The starting design was a 125-residue nanobody directed at the crossover junction endodeoxyribonuclease RusA from Pseudoalteromonas. All structures and binding effects described here were predicted by computation, and none was measured.

Target sequence: MINLTLPYPPTVNHYWKSTVKRVAGNKGRVITRVSDEGKAFAEQVFWLVREQKAHKKLKADLKLVIHIYVPDRRRRDIDNLSKSLFDAMQKAGVYEDDTQIKDYRMIHSGIVKGGKVTLSIEEI

Starting nanobody: EVQLVESGGGLVEAGGSLRLSCVASGLTVYNHPMAWFRQVPGQEREFVSHIAGKIDITYYADSVKGRFTISRDNAKNAMYLQMNELKPDDTAVYYCAAPGVKDGEYILDVDDVFWGQGTQVTVSS

Computed backbone of the complex, before any changes:
């Protein structure tokens, strides 16, 4: 079992951005990539995973329990945080591929200034 | 070959200030995410601060937030840590660090982190 404490993730719409790429003639194609904000979060996760000794490159199927501590009392969707969080942890080397995650729970767990998440990661 | 060289450590009285520098060669500080860690002998390395590649998005450990400021100078290819309101608990060896990258992106399967040799900061009470 791995335990991690990470910063509050950007929402999926802030983690990814779409740009138009010219491909031929007057045609454009929408390309989706990690935004600058998303890269900064992934870089932070990279460092914190190593500080917490969690860069294990797990290969098994995984079960996650995720406690979300929101940064303030504003209304917030917590279900739009998972894609950003899972992508950043994959990039940081916690596991090889986020398709290994077969079961996860996201639990609203209170308010902490600046926000945070805590995770337990268990191999099935 | 990537090399990171810290400087600016020293002895300072509590409440004082120091500015640490990390000069890089073999990478471009502007495009590379970088971090400061610190270590007390017999303890594990502790995260202090990081700065994102390309843009000035920063993050700080709670213990230093509001007192420390990370920055960079692209002309000197250097990263800095301005440390204000220093406390005896800030006494440590400070390391700058940079992750390995390939083709301009950090690589999930390449675990190499380049570390400097460290600079000692001692805060007297």
């Amino acid at each position: 079992m791995i335990n991690l404490t990470l910063p509050y993730p950007p929402t999926v719409n802030h983690y990814w951005k779409s740009t138009v790429k010219r491909v031929a003639g007057n045609k454009g194609r929408v390309i989706t990539r990690v935004s600058d904000e998303g890269k900064a979060f992934a870089e932070q996760v990279f460092w914190l995973v190593r500080e917490q000794k969690a860069h294990k490159k797990l290969k098994a199927d995984l079960k996650l329990v995720i406690h979300i501590y929101v940064p303030d009392r504003r209304r917030r969707d917590i279900d739009n945080l998972s894609k950003s969080l899972f992508d950043a942890m994959q990039k940081a080397g916690v596991y090889e591929d986020d398709t290994q995650i077969k079961d996860y729970r996201m639990i609203h767990s209170g308010i902490v200034k600046g926000g945070k998440v805590t995770l337990s990661i268990e191999e099935i | 070959e990537v090399q990171l060289v810290e400087s600016g450590g020293g002895l300072v009285e509590a409440g004082g200030s120091l500015r640490l520098s990390c000069v890089a060669s073999g990478l471009t500080v502007y495009n590379h995410p970088m971090a400061w860690f610190r270590q007390v002998p017999g303890q594990e390395r502790e995260f202090v601060s990081h700065i994102a590649g390309k843009i000035d998005i920063t993050y700080y450990a709670d213990s230093v937030k509001g007192r420390f400021t990370i920055s960079r100078d692209n002309a000197k290819n250097a990263m800095y840590l301005q440390m204000n309101e220093l406390k005896p608990d800030d006494t440590a060896v400070y390391y700058c660090a940079a992750p390995g990258v390939k083709d301009g992106e950090y690589i999930l399967d390449v675990d190499d982190v380049f570390w400097g040799q460290g600079t000692q900061v001692t805060v007297s009470s």

Residues are numbered sequentially along each chain, not by an antibody scheme. The nanobody lay along the target helix that runs from D36 to E51. Binder residues A35, F37, F47, H50, A97, P99 and V113, drawn from the framework and all three CDRs, surrounded the target's W47. CDR2 covered the early part of the helix, where G53 made a backbone hydrogen bond to target E43. CDR3 reached the neighbouring surface, with L108 against target K91 and D111 in a salt bridge with target K57.

## Variant 1: A97K

Predicted affinity fell with A97K, in CDR3. The alanine had rested against target W47, and with lysine in its place no reliable pose emerged. There were thus no new contacts to interpret, but a long, charged side chain is plausibly hard to accommodate where a methyl group met an aromatic ring. The starting design remained the running best.

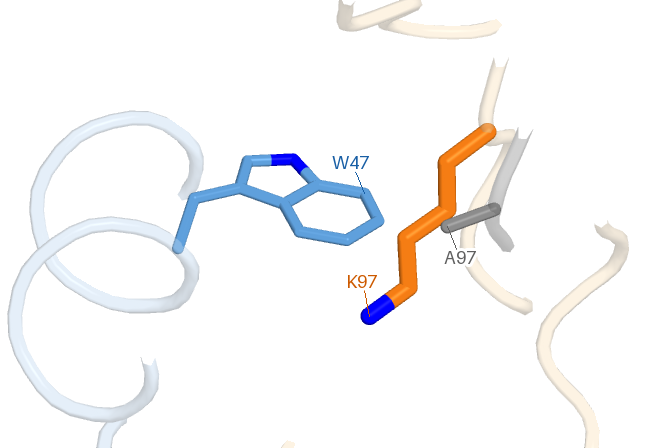
A97K beside target W47, with the old side chain in gray, the new one in orange and the target's residue in blue. The close-ups each come from a single predicted structure, whose polar contacts are dashed; only those that persist from model to model count as bonds in the text.

## Variant 2: I107D

The CDR3 substitution I107D was expected to enhance affinity. Neither isoleucine nor aspartate touched the target consistently, although binder D111 gained a hydrogen bond to target H55. The effect may have been indirect, through the conformation of the loop, but the contacts did not establish a cause. This variant became the running best.

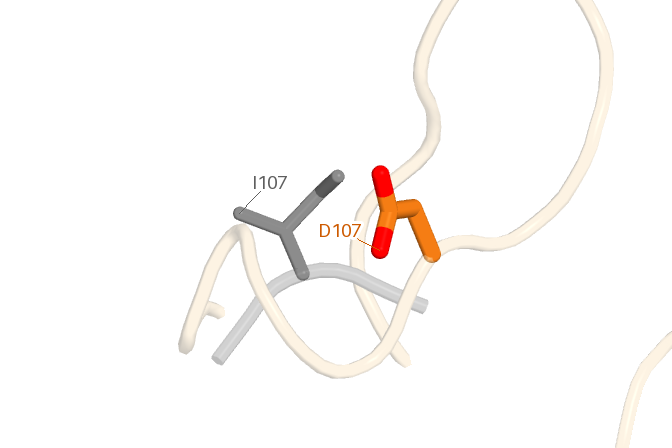
I107D, with no target residue near enough to be drawn.

## Variant 3: G53R

Adding G53R in CDR2 lowered predicted affinity. The glycine's backbone hydrogen bond to target E43 gave way to packing and a salt bridge with the same glutamate, and binder P33 gained a backbone hydrogen bond to target W47. However, the arginine also brought its positive charge close to target K39. That repulsion may have offset the new ion pair, and the substitution was not kept.

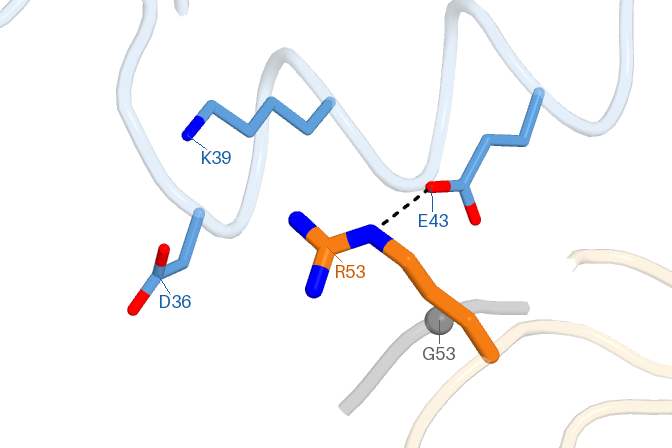
G53R with target D36, K39 and E43.

## Variant 4: V113I

With V113I in CDR3, predicted affinity rose. Valine had packed against target F46, W47 and R50, whereas isoleucine touched F46 and R50. Elsewhere, binder K54 formed a salt bridge with target D36. The slightly larger hydrophobic side chain may have fitted better against the phenyl ring and the aliphatic part of the arginine, though the contacts alone did not show this. The running best now carried I107D and V113I.

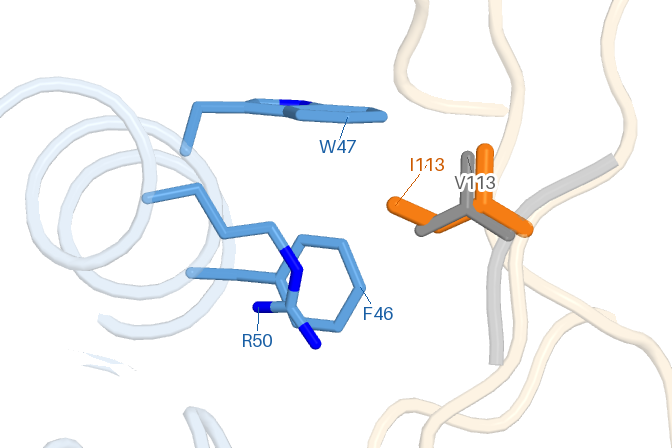
V113I with target F46, W47 and R50.

## Variant 5: L108D

L108D, also in CDR3, was expected to reduce affinity sharply. Leucine had lain across target A42, E43, F46 and K91, while aspartate only grazed K91. The binder also lost the hydrogen bond from Y106 to target E43 and the salt bridge from D109 to target K91, and some new packing elsewhere did not compensate. A short carboxylate was probably a poor replacement on a partly hydrophobic patch that already held an acid. Leucine stayed.

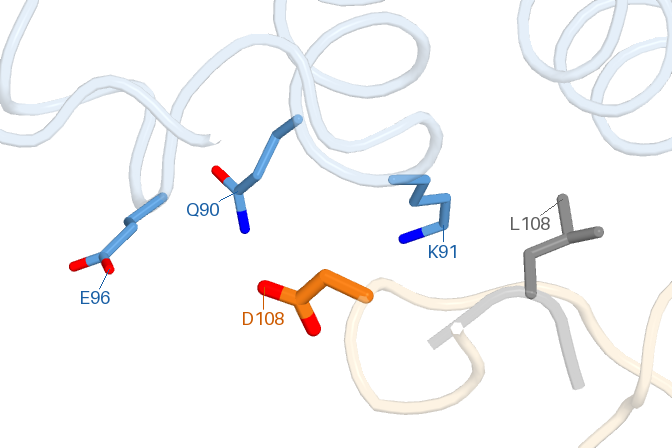
L108D with target Q90, K91 and E96, the old binder laid onto the new pose.

## Variant 6: G53R

G53R, now made alongside I107D and V113I, again brought a fall in predicted affinity. This time the arginine kept the backbone hydrogen bond to target E43 while adding a salt bridge to it, but it still sat near target K39. Three other salt bridges disappeared, those from binder K54, D109 and D111 to target D36, K91 and R50 respectively. The local gain seemed to come at a cost across the interface, and the running best was unchanged.

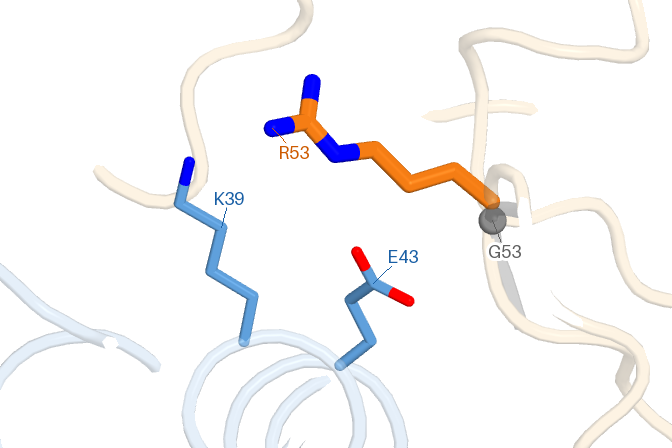
G53R with target K39 and E43.

## Variant 7: D111N

Predicted affinity dropped when D111N was introduced in CDR3. The aspartate had formed salt bridges with target R50 and K57, and had both packed against and hydrogen-bonded to target H55. Asparagine retained only the packing, and binder D109 lost its salt bridge to target K91. Because the two side chains are nearly the same shape, the comparison pointed to negative charge as what suited this basic patch. Aspartate was retained.

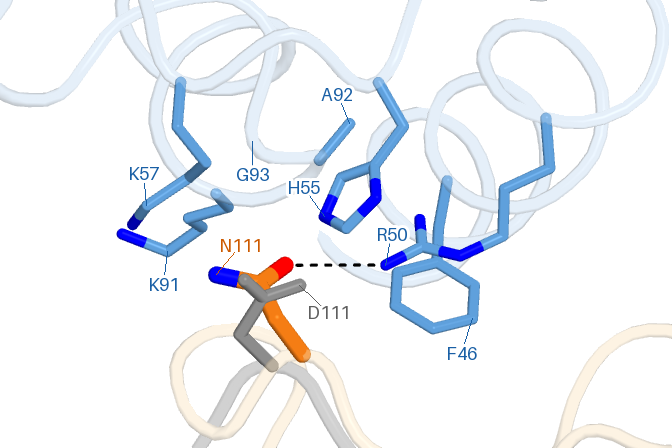
D111N with target F46, R50, H55, K57, K91, A92 and G93.

## Variant 8: I57A, Y59W and D111Y

Together, I57A and Y59W in CDR2 and D111Y in CDR3 caused a large fall in predicted affinity. Binder I57 had brushed target A40 and Q44, and Y59 had packed against target L48, but neither replacement made a lasting contact. Tyrosine at 111 lay against target K57 and G93 without the aspartate's salt bridges or hydrogen bond, and binder A97 lost touch with target W47. The missing charge was a likely contributor, given D111N, but the three effects could not be separated. None was carried forward.

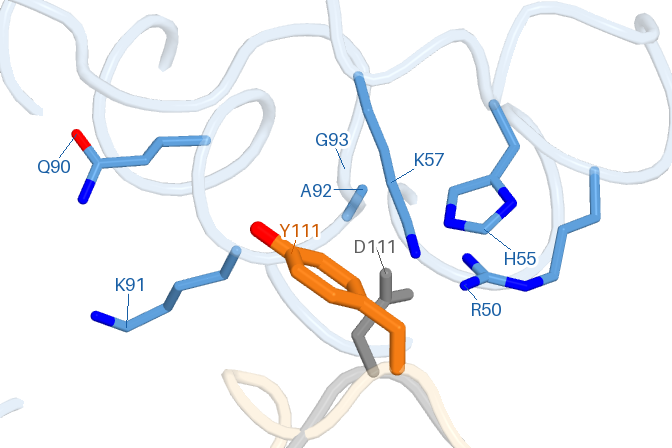
D111Y with target R50, H55, K57, Q90, K91, A92 and G93.

## Variant 9: H50S, I57V and A98P

The combination of H50S and I57V in CDR2 with A98P in CDR3 was expected to reduce affinity greatly. Histidine had packed against target Q44 and W47, whereas serine offered only a hydrogen bond to Q44. Valine at 57 settled against target A40, and position 98 remained at the fringe of target W47. The three salt bridges lost in variant 6 vanished here too. Removing a ring from beside the tryptophan may have mattered, as may a proline's constraint on CDR3, but neither was tested alone. The set was discarded.

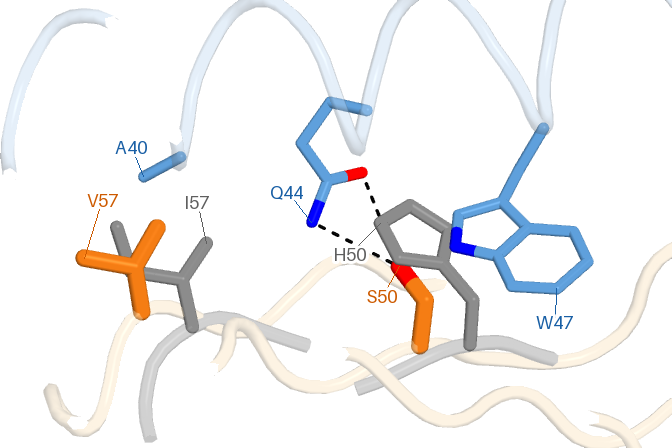
H50S and I57V with target A40, Q44 and W47.

## Variant 10: A97V

Predicted affinity fell steeply with A97V. Valine still packed against target W47, as alanine had, but binder D111 lost its salt bridge to target R50 and its packing on target H55. The branched side chain may have nudged CDR3 out of position. Taken with A97K, this suggested little room for anything larger than the alanine, which was kept.

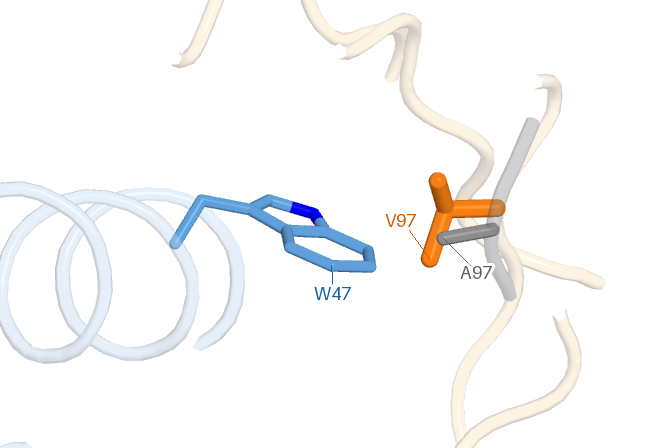
A97V beside target W47.

## Variant 11: D111M

D111M produced a large drop in predicted affinity. Methionine gave up all of the aspartate's interactions with target R50, H55 and K57 and packed against target F46 instead, while binder L108 lost its own contact with F46. As with asparagine and tyrosine, a neutral side chain apparently could not stand in for the acid. The running best stayed as it was.

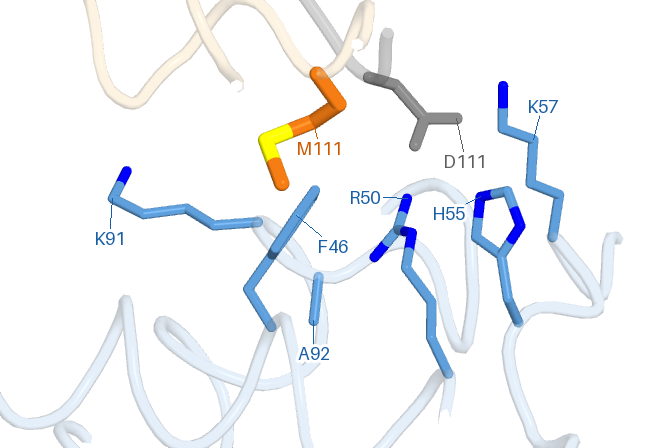
D111M with target F46, R50, H55, K57, K91 and A92.

## Variant 12: P33A, G53R and V110T

Predicted affinity rose substantially with P33A in CDR1, G53R in CDR2 and V110T in CDR3. Alanine at 33 kept the proline's packing on target E43 and added a backbone hydrogen bond to target W47. Arginine at 53 packed against E43 in place of the glycine's hydrogen bond, this time without a close approach to the charge of target K39. Valine at 110 had made no stable contact, but threonine packed against target F46 and formed a backbone hydrogen bond to target R50.

The binder's framework F47 also gained packing on target Q44 and L48 and a backbone hydrogen bond to target E51. Losses included the salt bridge from binder K54 to target D36 and some packing by binder Y59 and L108. Since G53R alone had twice been unfavourable, either its companions outweighed it or they changed its setting. No single substitution could be credited, and all three entered the running best.

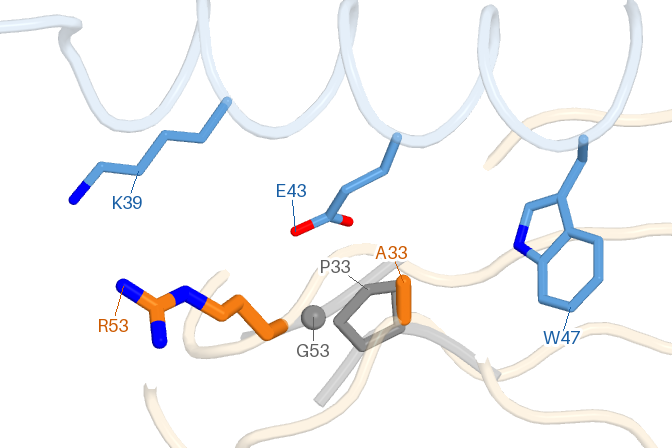
P33A and G53R with target K39, E43 and W47.

## Variant 13: A33L

A33L was expected to reduce affinity markedly. Leucine packed against target E43, F46 and W47, but the alanine's backbone hydrogen bond to W47 was gone. Binder H50 also lost its packing on target Q44, and binder T110 its packing on target F46. The larger side chain probably crowded its neighbours, so touching more of the helix brought no benefit. Alanine remained.

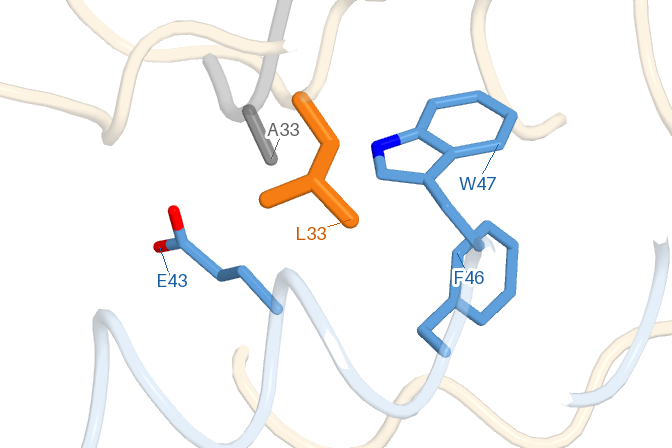
A33L with target E43, F46 and W47.

## Variant 14: R53S

A steep fall in predicted affinity followed R53S. Serine replaced the arginine's packing on target E43 with backbone and side-chain hydrogen bonds. However, binder H50 lost its hydrogen bonds to target E43 and Q44, binder F47 came away from target W47, and binder K54 moved close to the like charge of target K39. In this background, arginine may have helped to hold CDR2 in a favourable position, and it was kept.

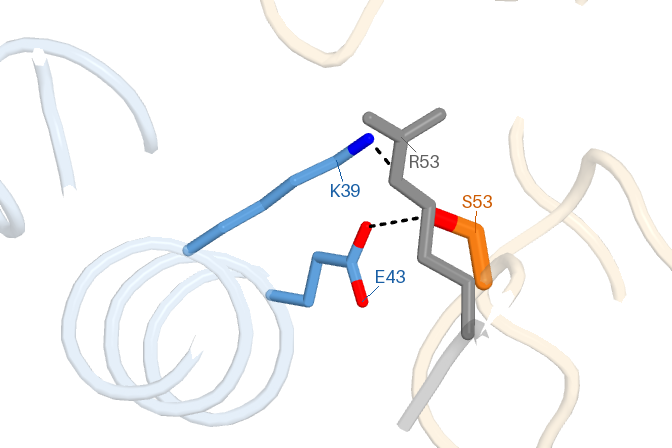
R53S with target K39 and E43.

## Variant 15: A52P, R53Y and L108Q

With A52P and R53Y in CDR2 and L108Q in CDR3, predicted affinity fell heavily. The pose shifted, and position 52 moved from target A40 to Q44. Tyrosine at 53 left target E43 to pack against D36, K39 and A40, with a hydrogen bond to D36. Glutamine at 108 only skimmed target K91, giving up the leucine's packing on target E43 and F46 and its backbone hydrogen bond to target R50.

CDR1 gained hydrogen bonds to target K39 and E43, but binder F47 lost target Q44 and W47, and binder E44 lost its salt bridge to target K53. The change at 108 echoed L108D, though its share of the effect was unknown. These substitutions were not kept.

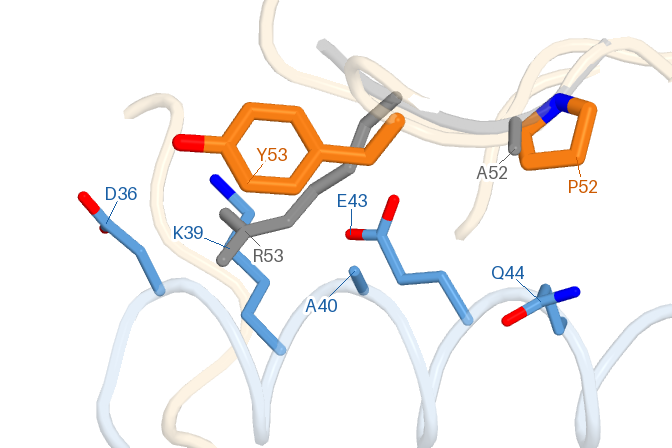
R53Y and A52P with target D36, K39, A40, E43 and Q44, the old binder laid onto the new pose.

## What the predictions favored

The best design overall was variant 12, carrying P33A, G53R, I107D, V110T and V113I. Its predicted affinity was far above that of the start, and its interface was modelled with confidence.

Final nanobody: EVQLVESGGGLVEAGGSLRLSCVASGLTVYNHAMAWFRQVPGQEREFVSHIARKIDITYYADSVKGRFTISRDNAKNAMYLQMNELKPDDTAVYYCAAPGVKDGEYDLDTDDIFWGQGTQVTVSS

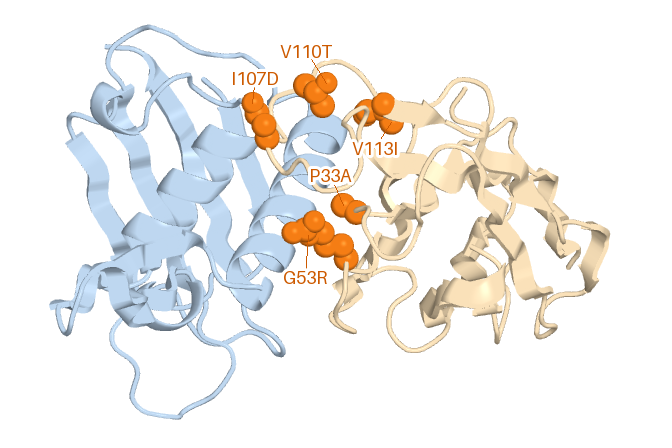
The whole final complex, with the target in pale blue, the binder in pale orange and the side chains that differ from the start as orange spheres.

The predictions favored a close fit around target W47, supplied by binder A35, F37, F47, H50, A97, P99 and I113. Alanine was preferred to the larger residues tried at binder positions 33 and 97, and isoleucine to valine at 113. Target F46 was covered by binder P99, L108 and T110, with hydrophobic leucine preferred at 108.

Polar contacts flanked this core. Binder H50 hydrogen-bonded to target E43 and Q44, and position 111 called for an acid facing the basic patch around target K57. Aspartate was also favored at binder position 107, without a direct contact. Arginine at binder position 53 was favored only in the design that also carried A33 and T110.

The changes to avoid, by these predictions, were added bulk at 33 or 97, a polar or charged residue at 108, loss of the charge at 111, and a positive charge placed close to target K39.